Editing a nanobody against a DUF4872 domain-containing protein

Target, a DUF4872 domain-containing protein from Chloroflexota: MMDEDALRFTLLNAYIFIDATGGAGGGIFRYMFSRFLREAAEITGDARLNESADEFQHIGDKWQEVAEIFKQGWEAADPVAVLAETTAPMMELADLEEAAWTRLRESV

Starting nanobody, numbered sequentially along its chain: QVQLVESGGGLVRTGGSLRLSCAASGSIFGDFIFKWYRQAPGLQREWIATISTRGLIIYASSVEGRFTGSRENEETVYLYLNNLEPEDTAVYYCEVLDKSEKRQYWGQGTQVTVSS

Folding the sequences together gives this model.
Amino acid sequence: MMDEDALRFTLLNAYIFIDATGGAGGGIFRYMFSRFLREAAEITGDARLNESADEFQHIGDKWQEVAEIFKQGWEAADPVAVLAETTAPMMELADLEEAAWTRLRESV
Amino acid sequence: QVQLVESGGGLVRTGGSLRLSCAASGSIFGDFIFKWYRQAPGLQREWIATISTRGLIIYASSVEGRFTGSRENEETVYLYLNNLEPEDTAVYYCEVLDKSEKRQYWGQGTQVTVSS
Repeated sequence: MMDEDALRFTLLNAYIFIDATGGAGGGIFRYMFSRFLREAAEITGDARLNESADEFQHIGDKWQEVAEIFKQGWEAADPVAVLAETTAPMMELADLEEAAWTRLRESV
Repeated sequence: QVQLVESGGGLVRTGGSLRLSCAASGSIFGDFIFKWYRQAPGLQREWIATISTRGLIIYASSVEGRFTGSRENEETVYLYLNNLEPEDTAVYYCEVLDKSEKRQYWGQGTQVTVSS
């Protein structure tokens, strides 16, 4: 069982990893991939890559919303409750990413 | 096999609103991710929105703020088109990704026509 201080630190670390300005995952990689796809659309002339780029940009935005939940959690009165609130958004993000990758795979 | 039924298109004046619907059925588990697209005459198909299995929605930048999606249940989604302009005239398509079968299905499209 994780004690409360360890949980709060875990929530802060999750925020740091997800946040687009300092993290190693989450939003920043989706924004970077979106830029790559826009450049690829210009080079190849394939407008479907622009649509994929727009999808991944918005998925990145949703990751930023999740990052904010984790940020609030490390200072929350009830960090266990905040952690529980992240499950549904993260499952829904997985859906959005599956749909976006499926369309992209079929485009290339 | 998944079956899709789209409805709600029609003729509307500039500034008007419409509600499109897409109903999908025929999967044993019913885990559907929905997407909306549109295609105006002579143009390439344009992605509009994606709706997750639990109703999280992302929108294309071109329609964000004017179009609102919602998920009624596992098999039915809506797209509310508000403040319509002639540039929104297109055939609107629903696509479903059936997660359990890893297959995609397309609707027949519903025509939206926005008059001046």

All structures and binding changes here are computed predictions, not measurements.

Variant 1. In the binder's CDR2, Leu56 lies against target Lys62, Glu92 and Leu96, while Ile57 grazes Lys62. Could L56M/I57V tighten the predicted hold on the target? Result: Yes, a tighter hold is predicted. Met56 keeps leucine's contacts and adds target Pro89, and binder Gly55 gains a backbone hydrogen bond to target Glu92. Methionine's flexible reach may help, though neither edit is tested alone. Both carry forward into the best design so far.

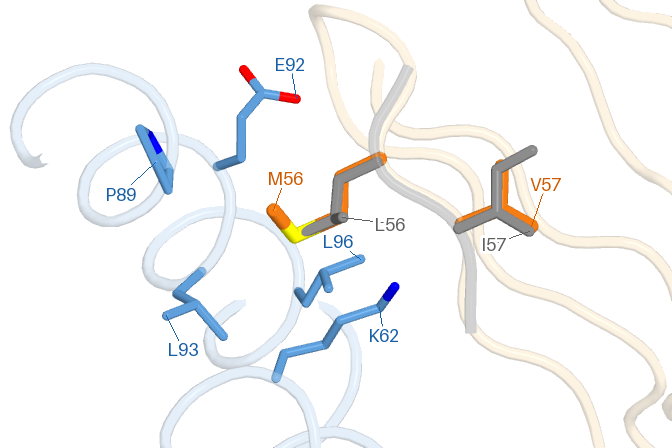
L56M/I57V near target Lys62, Pro89, Glu92 and Leu96, with old side chains gray, new ones orange and target residues blue. These views use one predicted model apiece and draw its polar contacts as dashes; some don't hold up in repeat predictions, and the text doesn't count them.

Variant 2. Binder Thr50 touches target Leu96, Tyr59 makes a backbone hydrogen bond to target His58, and CDR3's Leu97 meets target Glu98. Is T50A/Y59P/L97I likely to gain or lose affinity? Result: Likely to lose a great deal. No reliable binding arrangement emerges, and the edits are dropped. Proline may distort the backbone at 59, but the effects cannot be separated.

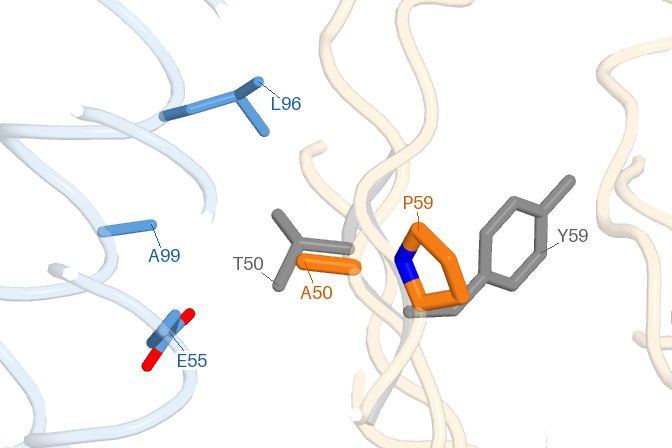
T50A/Y59P beside target Glu55, Leu96 and Ala99.

Variant 3. Binder Ser52 hydrogen-bonds to target Glu92 and nestles against Asp95 and Leu96. Binder Lys99 forms a salt bridge with target Asp95 and touches Glu98. What's the likely effect of S52E/K99V? Result: Likely a large loss in binding, so neither edit stays. The binder docks differently, with Val99 against target Ile16 and Glu52 lacking a stable partner. Adding negative charge while removing positive charge probably suits the original acidic site poorly.

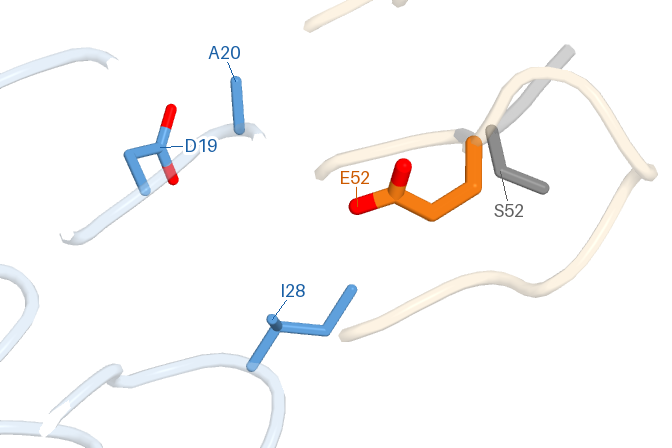
S52E with target Asp19, Ala20 and Ile28, the old binder superimposed on the new pose.

Variant 4. In CDR2, binder Thr53 hydrogen-bonds to target Asp95 through both side chain and backbone, and Arg54 lies along target Glu92 with a backbone hydrogen bond. Would T53V/R54Y be expected to bind less well than the best design so far? Result: Yes, far less well in the prediction. Its placement is uncertain, and it is set aside. Losing a hydroxyl and a positive charge beside these acids may both matter.

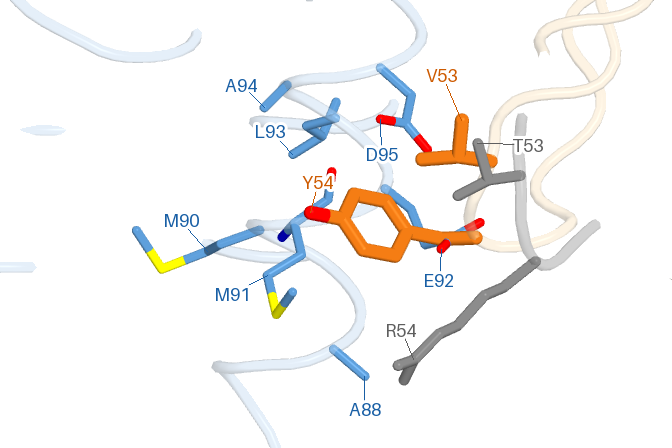
T53V/R54Y overlaid on the earlier pose, along target Ala88 and Met90 to Asp95.

Variant 5. Binder Ser52 sits among target Glu92, Asp95 and Leu96, and binder Leu97 rests against target Glu98. Could S52R/L97R give a tighter predicted hold? Result: No, a much looser hold is predicted, with no dependable docking. Both edits are dropped. Arginine complements acids in charge, but may be too large for serine's space.

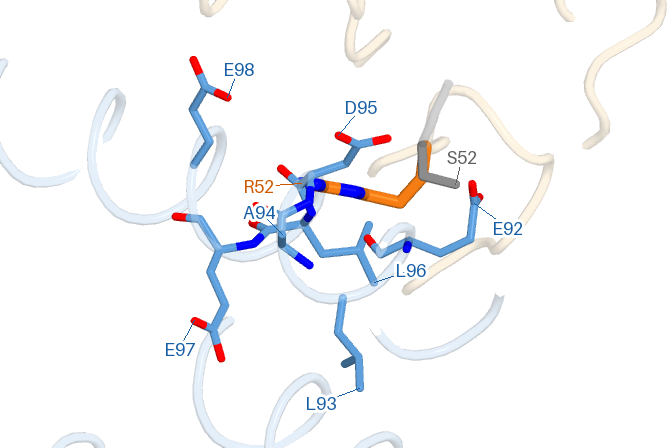
S52R overlaid on the earlier pose, beside target Glu92 to Glu98.

Variant 6. Binder Thr50 contacts target Leu96, Tyr59 bonds through its backbone to target His58, and Lys99 pairs with target Asp95. Should T50V/Y59G/K99S gain or lose predicted affinity? Result: Likely to lose heavily. The complex cannot be modelled reliably, and nothing carries forward. A looser backbone at 59 and the missing charge at 99 are both plausible causes.

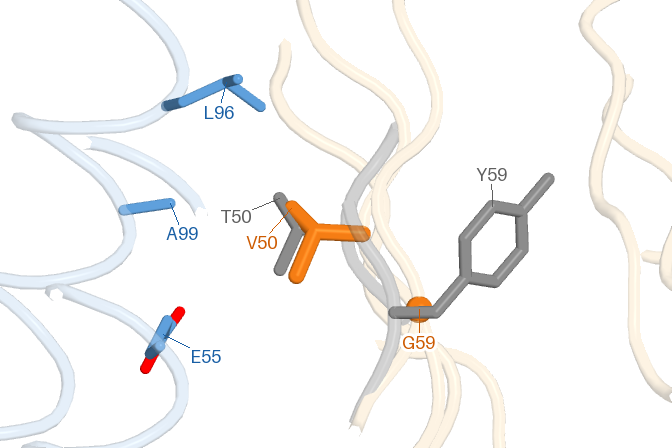
T50V/Y59G overlaid on the earlier pose, near target Glu55, Leu96 and Ala99.

Variant 7. In CDR1, binder Ile33 leans against target Asp95. What's the likely effect of I33V? Result: Likely a loss in binding, so isoleucine stays. Val33 touches target Ala99 instead, and binder Ser52 also loses contact with Asp95. Binder Lys99 gains a salt bridge to target Glu98, but this apparently cannot offset the poorer fit.

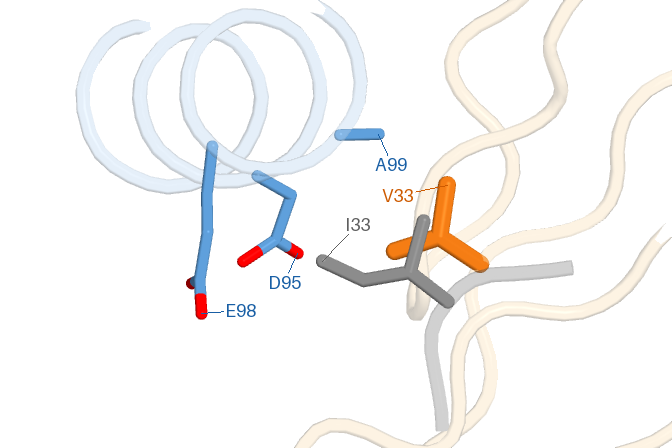
I33V beside target Asp95, Glu98 and Ala99.

Variant 8. Binder Ser52 hydrogen-bonds to target Glu92, and binder Leu97 contacts target Glu98. Would S52R/L97Y be predicted to bind less well than the best design so far? Result: Yes, much less well. No convincing arrangement is predicted, and both edits are discarded. Arg52, shared with variant 5, is the natural suspect, although both variants also replace Leu97.

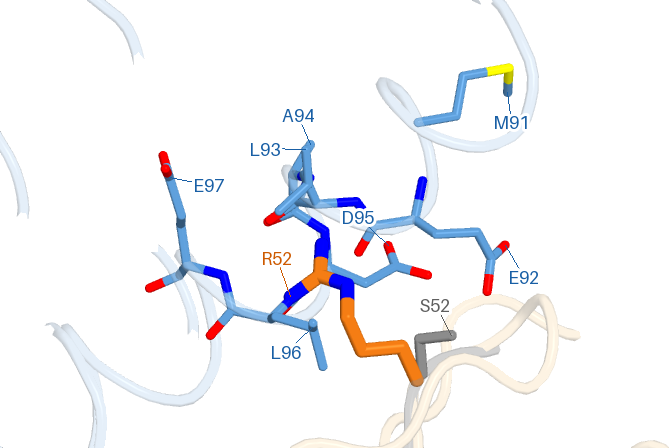
S52R overlaid on the earlier pose, beside target Met91 to Glu97.

Variant 9. Binder Ile33 contacts target Asp95. Could I33L, which moves the side chain's branch point, tighten the modelled hold? Result: No, the modelled hold is looser, and isoleucine stays. Leu33 touches target Asp95 and Ala99, and binder Lys99 gains a salt bridge to target Glu98. However, binder Ser52 loses packing against Glu92, as do binder Leu97 and Lys99 against Glu98. Together with valine's result, this suggests isoleucine's exact shape matters.

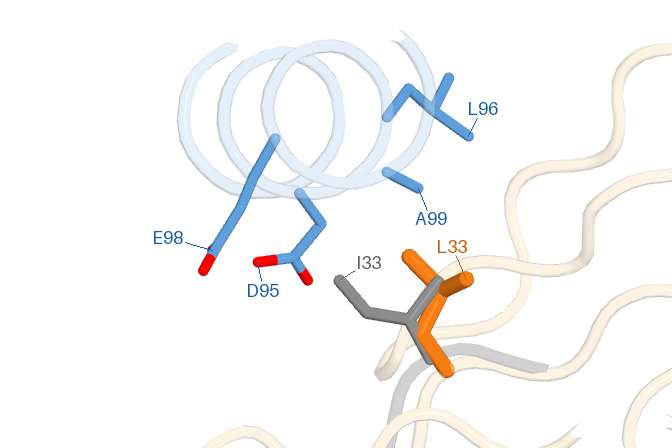
I33L beside target Asp95, Leu96, Glu98 and Ala99.

Variant 10. Binder Ser52 fits against target Glu92, Asp95 and Leu96. Is S52D likely to gain or lose affinity? Result: Likely to lose a great deal, with no trustworthy placement, so serine stays. Here one edit suffices. Aspartate probably repels the neighboring acids, and the glutamate and arginine variants are consistent with a space that needs something small and neutral.

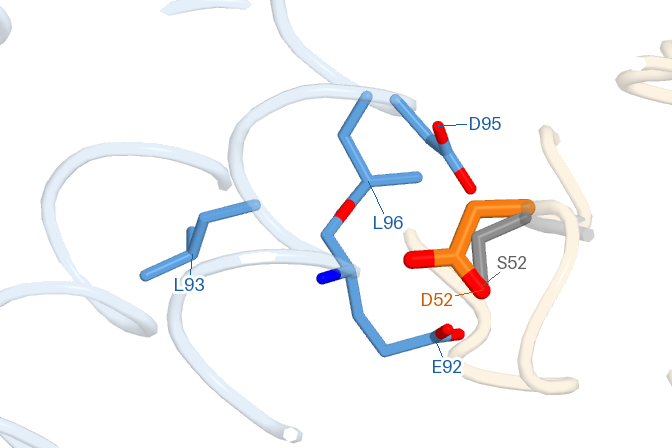
S52D overlaid on the earlier pose, near target Glu92, Leu93, Asp95 and Leu96.

Variant 11. Binder Lys99 forms a salt bridge with target Asp95 and lies against Glu98. What's the likely effect of K99N? Result: Likely a loss in binding, so lysine stays. Asn99 only brushes those acids, and binder Leu97 loses contact with Glu98. Lysine's reach and charge seem important, which also fits the variants carrying valine or serine here.

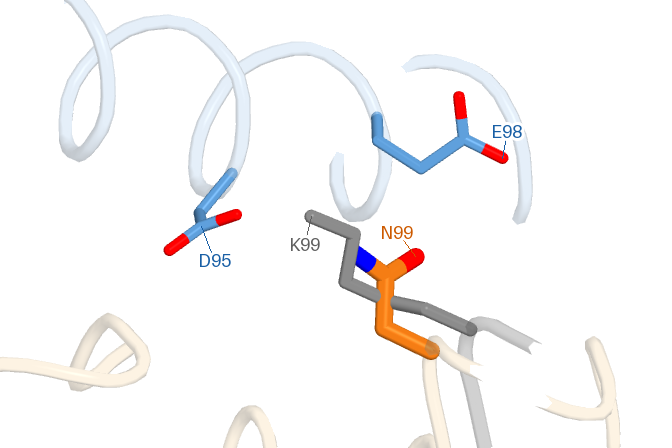
K99N beside target Asp95 and Glu98.

Variant 12. Binder Thr53 hydrogen-bonds to target Asp95, and Tyr59's backbone bonds to target His58. The binder's own Glu95, in CDR3, sits near the like-charged target Glu106. Would T53K/Y59F/E95D be expected to bind less well than the best design so far? Result: No, about as well in the prediction, and it is not adopted. Lys53 and Phe59 keep the backbone bonds, while binder Asp95 makes no lasting contact. Relieved repulsion may balance the lost hydrogen bonds from Thr53's side chain and from binder Gln104 to target Glu106.

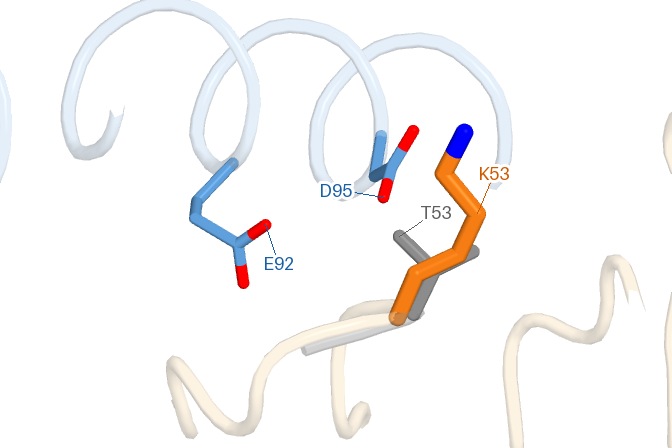
T53K beside target Glu92 and Asp95.

Variant 13. Binder Thr53 bonds to target Asp95, and Met56 touches target Lys62, Pro89, Glu92 and Leu96. Could T53R/M56L give a tighter predicted hold? Result: No, a far looser hold is predicted, and the docking is unresolved. Neither edit stays. The starting design docks with Leu56, which casts suspicion on Arg53, though the contacts do not explain why lysine is tolerated there in variant 12.

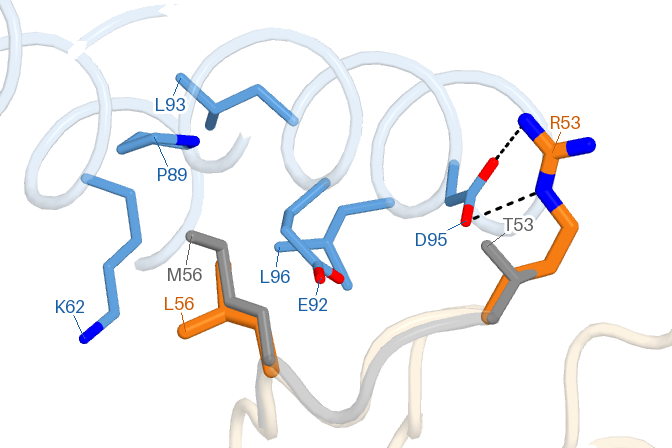
T53R/M56L near target Lys62, Pro89, Glu92, Asp95 and Leu96.

Variant 14. Binder Gly55, in CDR2, makes a backbone hydrogen bond to target Glu92. Is G55Y likely to gain or lose affinity? Result: Likely neither; affinity probably holds, and glycine is retained. Tyr55 keeps the bond, and its ring apparently adds no contact. Elsewhere, binder Lys99 gains a salt bridge to target Glu98, while binder Ser52 loses touch with target Leu96.

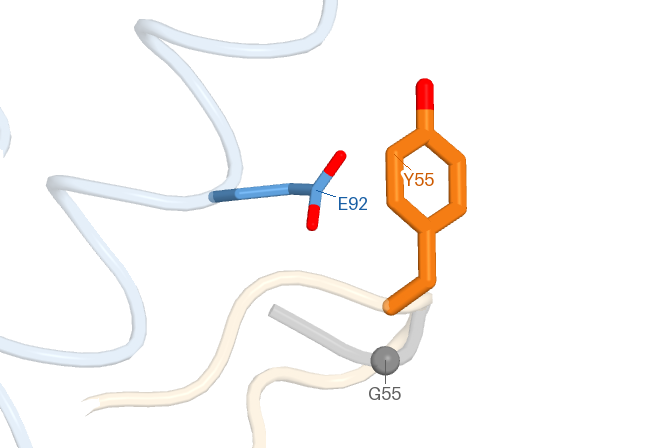
G55Y beside target Glu92.

Variant 15. Binder Phe32, in CDR1, has no consistent target contact, and Val57 skims target Lys62. In CDR3, binder Gln104 touches target Thr102 and hydrogen-bonds to Glu106. What's the likely effect of F32Y/V57I/Q104T? Result: Likely a gain in binding, and all three edits carry forward. Tyr32 has no regular partner either, the restored Ile57 still skims Lys62, and Thr104 only brushes glutamine's former partners. The contacts do not explain the gain.

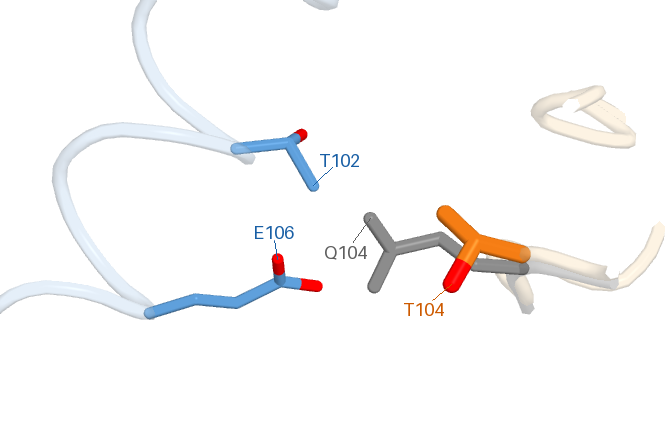
Q104T beside target Thr102 and Glu106.

Variant 16. Binder Lys35, in CDR1, forms a salt bridge with target Glu55. Would K35W be predicted to bind less well than the best design so far? Result: No, it is predicted to bind better, and it carries forward. Trp35 settles against target Ala99, Thr102 and Arg103. Binder Trp47 now also meets Arg103, and binder Lys99 trades packing against target Glu98 for a salt bridge. The broad ring's packing probably outweighs losing both Lys35's salt bridge and binder Thr50's hydrogen bond to Glu55.

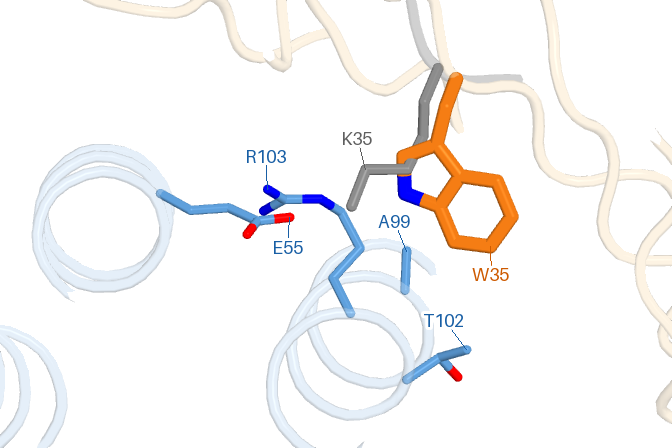
K35W among target Glu55, Ala99, Thr102 and Arg103.

Variant 17. Binder Tyr59 makes a backbone hydrogen bond to target His58. Could Y59H tighten the predicted hold? Result: No, the predicted hold stays similar, and tyrosine is retained. His59 keeps the bond, as phenylalanine does, probably because it needs no particular ring.

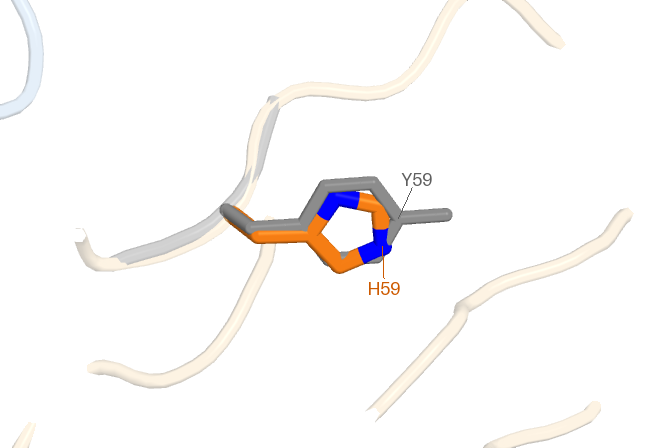
Y59H, with no target residue near enough to draw.

The best design overall is variant 16, which differs from the start by F32Y/K35W/L56M/Q104T. It is predicted to bind far better than the starting nanobody, with moderate confidence in the modelled interface.

Final sequence: QVQLVESGGGLVRTGGSLRLSCAASGSIFGDYIFWWYRQAPGLQREWIATISTRGMIIYASSVEGRFTGSRENEETVYLYLNNLEPEDTAVYYCEVLDKSEKRTYWGQGTQVTVSS

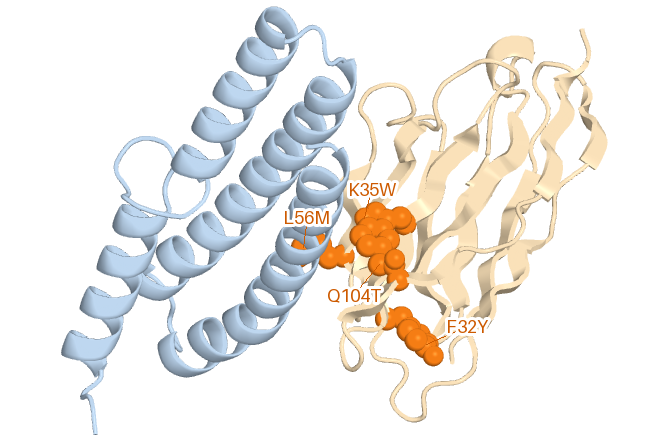
The final complex, with the target pale blue, the binder pale orange and side chains that differ from the start as orange spheres.

On this acidic, helical face, the predictions favor close fit with selectively placed charge. The binder's CDR2 carries much of the interface. It suits a small, neutral serine at 52 and a run of backbone hydrogen bonds from positions 53 to 56 to target Glu92 and Asp95. Binder Met56 and Ile58 cover target Leu96 and Lys62, while framework residues Trp47 and Ser61 meet the helix bearing target Glu51 to His58. In CDR1, the predictions favor isoleucine at 33 against target Asp95 and tryptophan at 35 against target Ala99, Thr102 and Arg103. In CDR3, they favor a long, positive lysine at 99 between target Asp95 and Glu98.

The predictions argue against charged side chains at binder position 52, valine or leucine at 33, and short, neutral ones at 99. Position 55 accepts tyrosine and 59 accepts other rings, without predicted gain. Proline or glycine at 59, arginine at 53, and replacements for binder Thr50, Arg54 or Leu97 deserve caution, although they appear only in combinations that fare poorly.